Mutations in a minibinder against a Falsibacillus cytosolic protein

The binder covers the face of a β-sheet and the neighboring hydrophobic N-terminal helix of its target, a cytosolic protein from Falsibacillus. Its own first helix supplies most of the contacts, with support from two further helices and the connecting loops. Every structure and binding outcome here is computed, not measured.

Target sequence: MSFFGRVLQRFQHQCETSEHHIDPSLETHYYRTSFDKAYEAVGQLFSKDVYEAVSHSKEHGEWGFMKKGSEPFFIIASVVTVRPFETAVDFKLTYEKTKVTGPYPSMKNEIISFYRELDKILPYLGKK

Starting binder, 74 residues: MTEFQRKRRDAYQIALFVIMKLSFKKREGEPLGVSEKDVEAFLDYMKRQRDKGYLTEKAKEEQKEKFLSLVASQ

Predicted structure:
């Protein structure tokens, strides 16, 4: 399997949020705010030293961070405005080490924490 | 989210994930394991996504530069 094929395969099997997720704690959060404000707020959420910025694209509404530590993981945050002042934020976390069944509960707890903090700084509308 | 919005998100996320994985390997001192064939495949992938409108020209060029820089240190 090629490097690119291995990357695509791993990309599909991590902890992520989605609309109508079977786990209610991983359902997408919506905020009554503009795209610009939501995108900026997500960036500020990860300004702590434990996070390393890897790449971002405002025109795509994407941020990429790596959480440092002995068991690092990747964080992809997506910001999508579906209607004026109705903006969704989604997270996808992937564990980089070789533990296949690894830290799903830990990654889920991180997402819950991200949303808890984001809900404090953006006007929360609800889950979908 | 529309299907177009989802495809745009996915296109950037895949390119981003490639960059993140290579950045991690370089930081850990691991061999990148990227052949010339892999380089061609990734650049072609990004070009196709741009041509389909799922990746902006700016994002494609930025990710291309990061990718080539990482591979050059292999």
């Amino acid at each position: 399997m090629s490097f690119f094929g291995r990357v695509l395969q791993r990309f599909q099997h991590q902890c992520e949020t989605s609309e109508h997720h079977i786990d209610p704690s991983l359902e997408t959060h919506y905020y009554r705010t503009s795209f610009d404000k939501a995108y900026e707020a997500v960036g500020q959420l990860f300004s702590k030293d434990v996070y390393e910025a890897v790449s971002h694209s405002k025109e795509h509404g994407e941020w990429g961070f790596m959480k440092k530590g002995s068991e690092p993981f990747f964080i992809i945050a997506s910001v999508v405005t579906v209607r004026p002042f109705e903006t969704a934020v989604d997270f996808k976390l992937t564990y980089e080490k070789t533990k296949v069944t690894g830290p799903y509960p830990s990654m889920k707890n991180e997402i819950i924490s991200f949303y808890r903090e984001l809900d404090k700084i953006l006007p929360y509308l609800g889950k979908k | 989210m529309t299907e177009f919005q989802r495809k745009r998100r996915d296109a950037y996320q895949i390119a981003l994930f490639v960059i993140m994985k290579l950045s991690f390997k370089k930081r850990e001192g691991e061999p990148l394991g990227v052949s010339e064939k892999d380089v061609e495949a990734f650049l072609d992938y990004m070009k196709r996504q741009r041509d389909k409108g799922y990746l902006t020209e700016k994002a494609k060029e930025e990710q291309k530069e990061k990718f080539l820089s990482l591979v050059a240190s292999q």

All mutations are in the binder. Each design is made from, and compared with, the best one so far, called the reference.

1. Here F24Y is examined, where the binder's helix 1 phenylalanine lies against target M66, P72, F74 and E96. Predicted binding is essentially unaffected, and the starting design remains the reference. Tyrosine keeps the same partners, so its hydroxyl appears to add little.

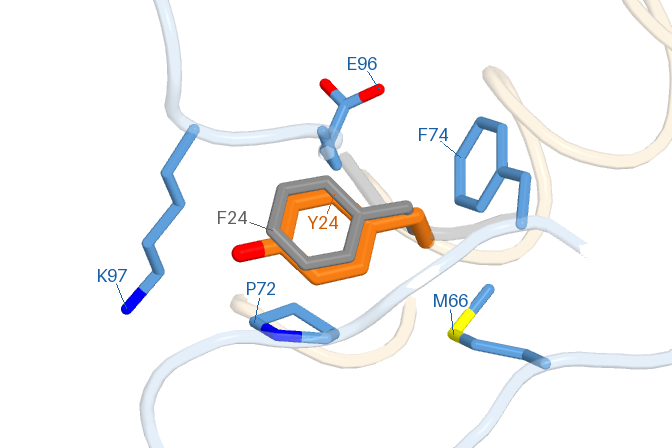
F24Y, with the old side chain gray, the new one orange, and target M66, P72, F74, E96 and K97 blue. Here and below, any dashes link polar atoms that lie close in one sampled model; the discussion ignores those that don't recur across predictions.

2. Binder T56, in a loop, nestles against target E59 and H60 and hydrogen-bonds to both. Following T56E, the target is predicted to be bound far worse than by the reference. No reliable pose emerges. A longer, negative side chain may disrupt those bonds and repel target E59.

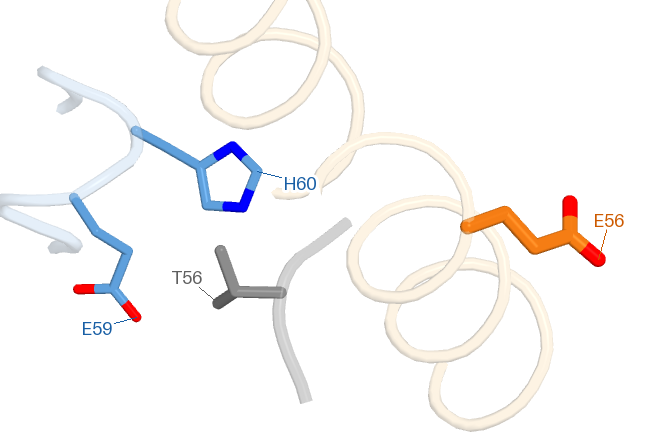
T56E laid onto the earlier design's pose, beside target E59 and H60.

3. Binder A59, in helix 3, only grazes target S57, E59 and H60. If A59D goes ahead, the reference is expected to be much the better binder. The aspartate hydrogen-bonds to target H60 but sits near target E59, and binder T56 loses its hydrogen bonds. Charge repulsion probably unsettles this patch.

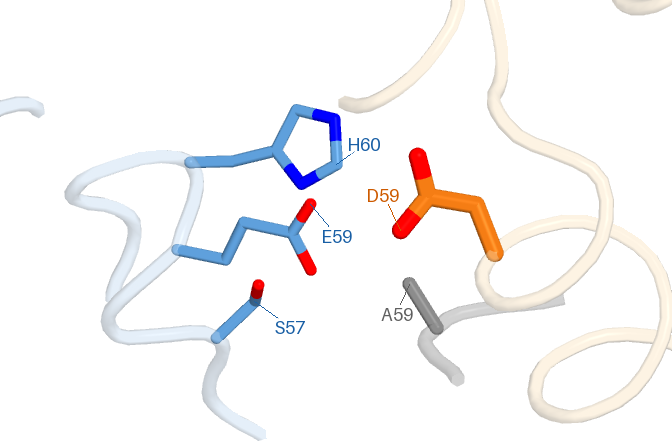
A59D beside target S57, E59 and H60.

4. L22F changes a helix 1 leucine resting on target F3, and Y54S a loop tyrosine that brushes target H60. The computed effect is strongly unfavorable for binding. The binder cannot be placed with confidence. Crowding at target F3 or lost support for the binder's loop is plausible, but the mutations are not separated.

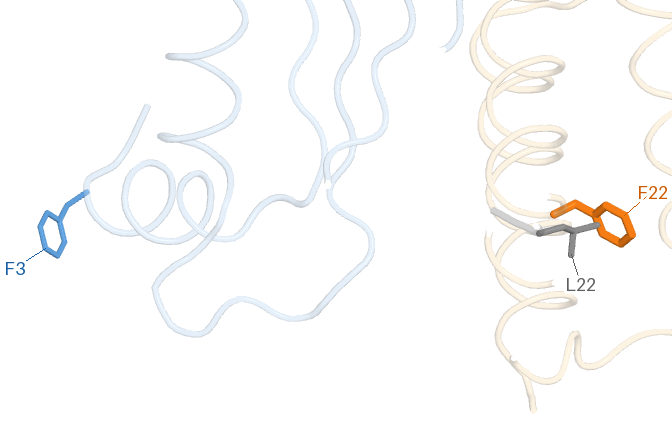
L22F beside target F3.

5. K60Y replaces a helix 3 lysine that has no lasting contact with the target. Predicted binding improves, and this design becomes the reference. The tyrosine also stays off the target, while binder R8 gains contact with target H60 and binder R9 leaves target S78. The contacts do not clearly explain the gain, which may be indirect.

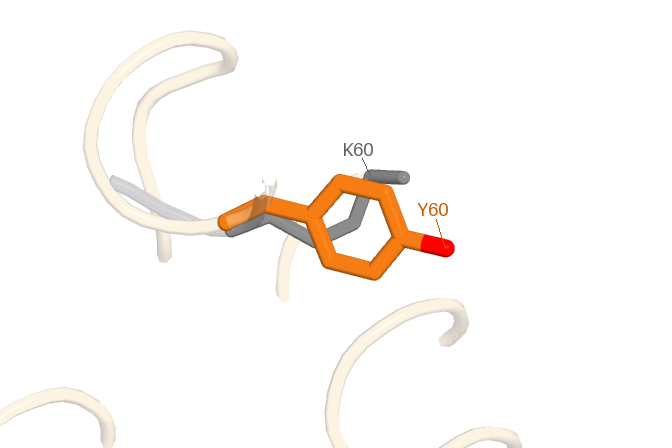
K60Y, with no target residue close enough to draw.

6. Binder L16, midway along helix 1, sits on target S55, G64 and I76 in the sheet. With L16K installed, the design is predicted to be a far inferior binder. Lysine hydrogen-bonds to target S55, but binder Y12 and Q13 lose their bonds to target H56 and E62, respectively. Burying a charge here is probably costly.

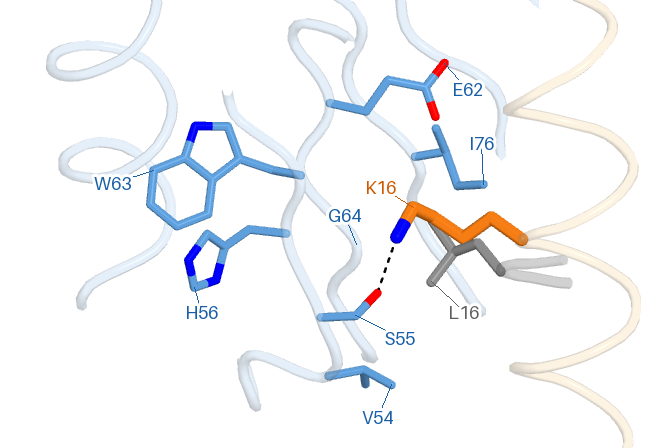
L16K among target S55, E62, G64 and I76.

7. Here D10E and F24Y are examined together in helix 1. Binder D10 has no persistent target partner, while F24 touches target M66, P72 and F74. Modelled binding is enhanced, and both mutations join K60Y in the reference. The tyrosine meets target P72, F74 and E96, binder R9 gains a salt bridge to target E62, and binder I14 and K21 gain contacts with the target helix. F24Y alone is neutral in the starting design, so D10E or the combination may be responsible.

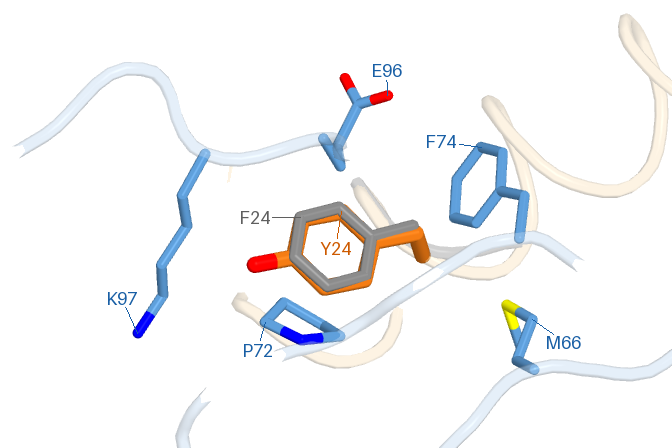
F24Y near target M66, P72, F74 and E96.

8. L16K is tried on the updated reference, where the leucine still covers target S55, G64 and I76. Following this mutation, the target is expected to be bound far more poorly. No dependable pose is found, consistent with a site that resists a buried charge.

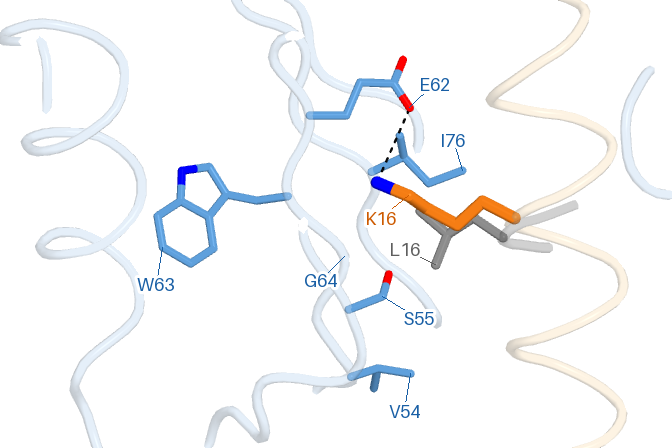
L16K near target V54, S55, G64 and I76.

9. Binder Q13, in helix 1, touches target F11 and I76 and hydrogen-bonds to target E62 and S78. Binder Y45, in helix 2, leans on target F4. If Q13I and Y45K go ahead, the reference is predicted to bind far better. Lysine still reaches target F4, but isoleucine cannot make the hydrogen bonds, and binder I14 and F17 lose contacts with the target helix. Either mutation could contribute.

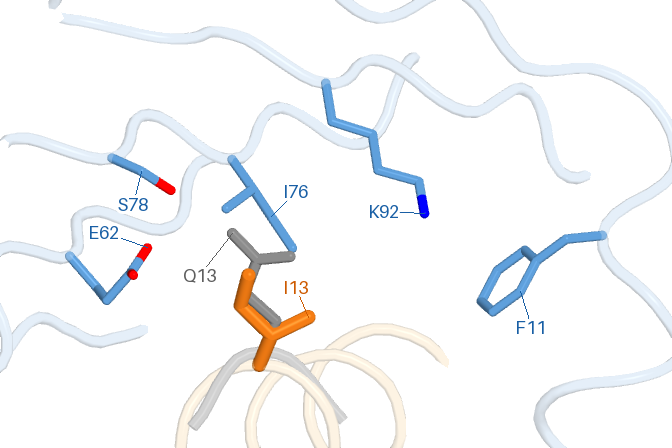
Q13I among target F11, E62, I76 and S78.

10. L16Y puts an aromatic ring where leucine meets target S55, G64 and I76. The predicted effect is strongly unfavorable for binding. Tyrosine keeps these partners and bonds to the backbone of target F65, but binder F17 loses target F74 and binder Q63 loses its bond to target S55. The ring is probably too bulky.

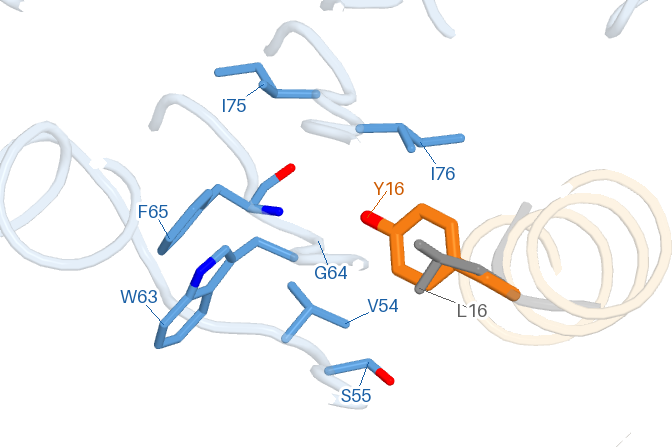
L16Y among target S55, G64, F65 and I76.

11. Binder K21, in helix 1, touches target F3 and V7 and forms a salt bridge with target E96, close to the like charge of target R10. Computed binding with K21M holds, and the reference stays. Methionine lies against target V7 and F74. Nonpolar contact and relief from repulsion may offset the lost salt bridge.

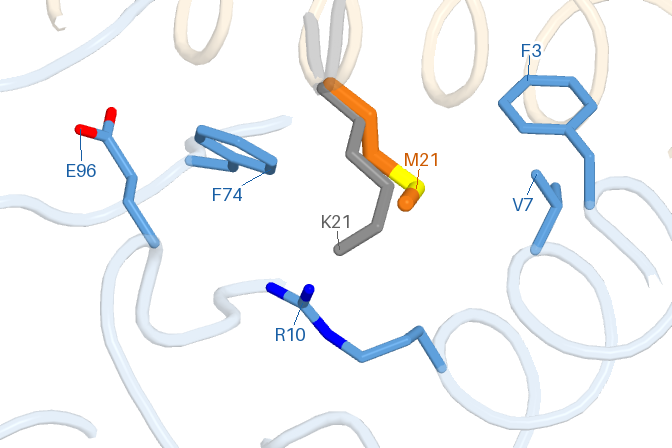
K21M near target V7, R10, F74 and E96.

12. K21V removes the same lysine from between target R10 and E96, and L22I alters the leucine on target F3. With both installed, the design is modelled as an equivalent binder and is not kept. Valine touches target F3, V7 and F74, and isoleucine retains target F3, suggesting that branched nonpolar residues fit here.

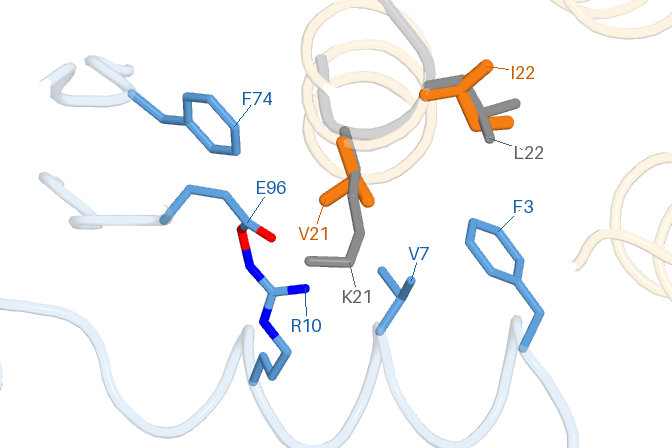
K21V and L22I near target F3, V7 and F74.

13. Here Y12Q and K58P are examined. Binder Y12, in helix 1, bonds to the backbone of target H56 and rests on target S57, H60 and E62; binder K58, in helix 3, touches target E59. Predicted binding is greatly diminished. Glutamine loses the backbone bond and target S57, while proline still meets target E59. Both the missing ring and proline's backbone constraints could matter.

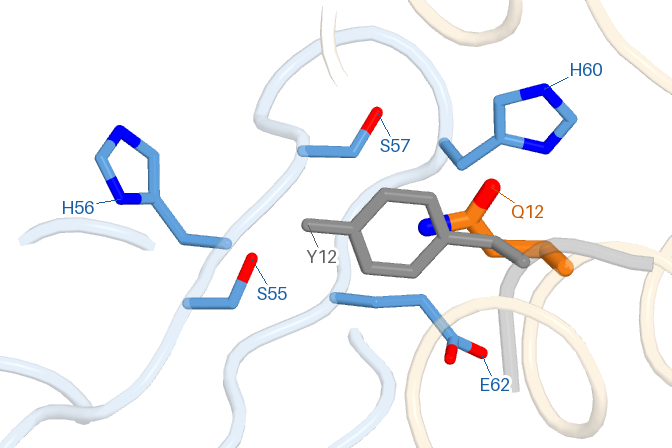
Y12Q beside target H56, S57, H60 and E62.

14. Binder Q13 bonds to target E62 and S78, and binder Y24 lies on target P72, F74 and E96. Following Q13Y and Y24K, the target is predicted to be bound far worse than by the reference. The new tyrosine touches target I76 and K92 without glutamine's bonds. Lysine pairs with target E96 but leaves target P72 and F74, and that salt bridge apparently cannot repay the losses.

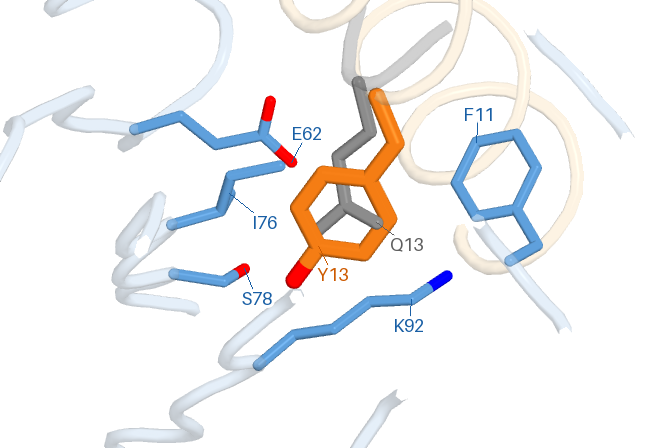
Q13Y among target E62, I76, S78 and K92.

15. Q13R replaces the glutamine bonded to target E62 and S78, and F17Y a helix 1 ring lodged among target V7, R10, F11, F74 and T94. If both go ahead, the reference is expected to be matched, so it stays. Arginine keeps the bond to target S78 and forms salt bridges with target E16 and E62. Tyrosine retains the ring's contacts and bonds to target E96. Both seem to preserve existing roles, with new polar contacts perhaps just repaying the cost of shedding water.

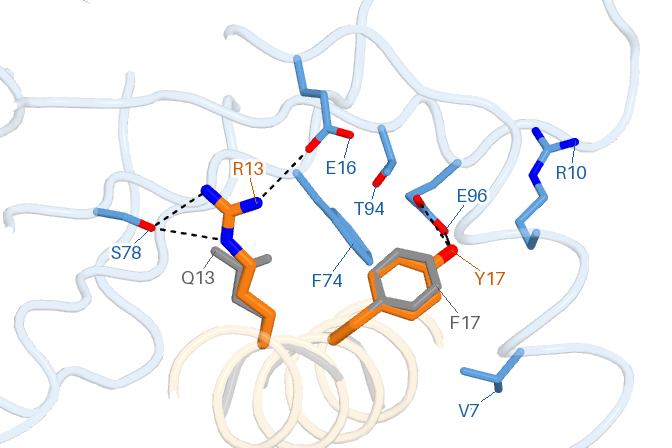
Q13R and F17Y near target E16, F74, S78 and E96.

16. Q63L removes a helix 3 glutamine that hydrogen-bonds to target S55. The computed effect is neutral for binding, and the mutation is not kept. Leucine only skims target S55, and binder K66 loses its bond to the backbone of target V54. These bonds appear dispensable.

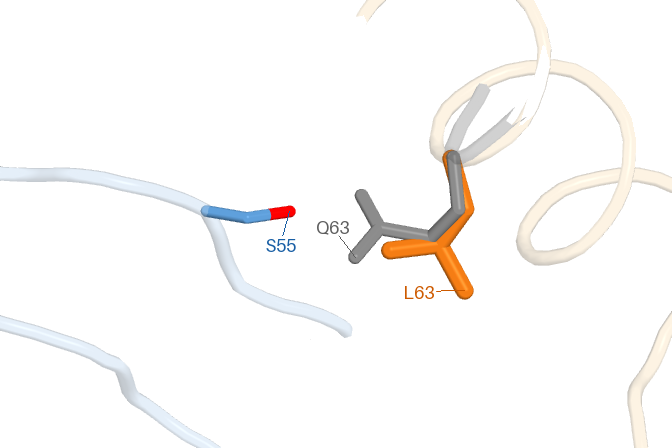
Q63L beside target S55.

17. K21E reverses the charge between target R10 and E96, while D44R changes a helix 2 residue with no regular target contact. Predicted binding with the pair holds, leaving the reference unchanged. Glutamate forms a salt bridge with target R10 and touches target F74, and the new arginine finds no stable partner. One salt bridge plausibly substitutes for another.

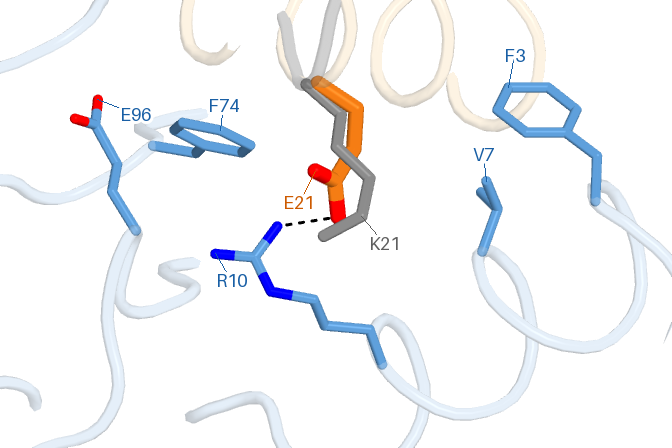
K21E near target R10, F74 and E96.

18. Binder L16 covers target S55, G64 and I76, whereas binder L32, in a loop, hardly reaches target F3. With L16D and L32V installed, the design is predicted to be a much weaker binder. Aspartate bonds to target S55 but gives up target G64 and I76, and valine remains marginal. Given the other mutations at position 16, aspartate is the likelier cause, though it is not tested alone.

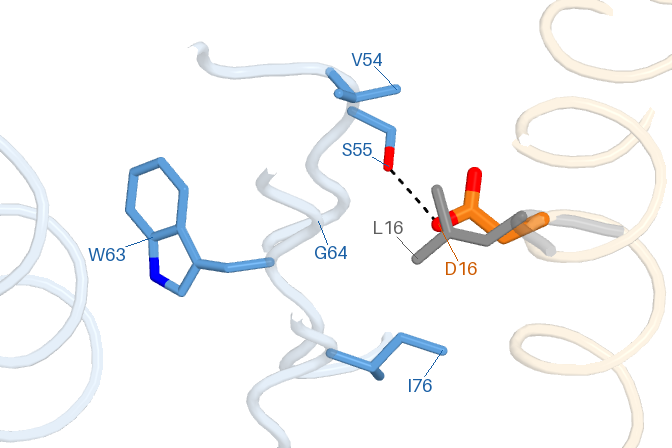
L16D near target S55, G64 and I76.

19. Here I19M and L22V are examined in helix 1, where the isoleucine brushes target V54 and S55 and the leucine rests on target F3. Modelled binding is essentially unaffected, and neither is carried forward. Both new residues keep the same partners, suggesting some latitude in nonpolar size.

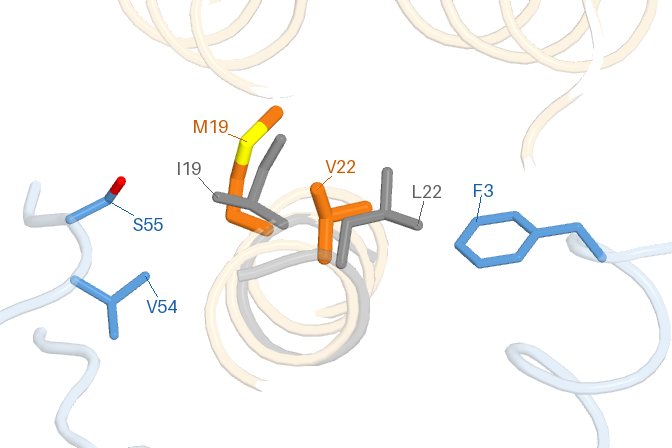
I19M and L22V near target F3, V54 and S55.

The best overall is design 7, which carries D10E, F24Y and K60Y. It has a confidently modelled interface and is predicted to bind far better than the start.

Final sequence: MTEFQRKRREAYQIALFVIMKLSYKKREGEPLGVSEKDVEAFLDYMKRQRDKGYLTEKAYEEQKEKFLSLVASQ

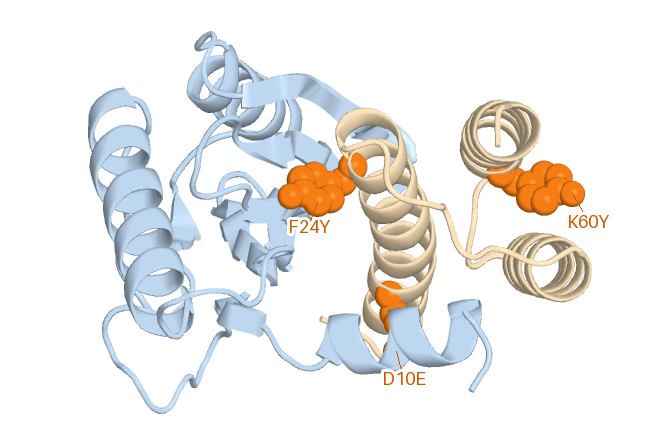
The final complex, with the target pale blue, the binder pale orange, and side chains that differ from the start as orange spheres.

The predictions favor a binder whose first helix lays I14, L16, F17, V18 and M20 against the target's helix and sheet. Leucine suits binder position 16, over target G64 and I76, far better than the charged or aromatic residues tried. Around this core, the favored binders keep Y12, a hydrogen-bond donor such as glutamine or arginine at 13, aromatic rings at 17 and 24, and T56 beside target E59 and H60. They also carry Y60 and, together with Y24, E10, although neither Y60 nor E10 steadily touches the target.

Binder position 21 accepts either charge or a nonpolar side chain, 22 accepts branched aliphatic residues, and 63 can give up its hydrogen bond. The predictions argue against charge or bulk at 16 and against acidic residues at 56 or 59, next to target E59. Less certainly, because the evidence comes from paired mutations, they also disfavor losing the ring at 12 or the hydrogen bonds at 13.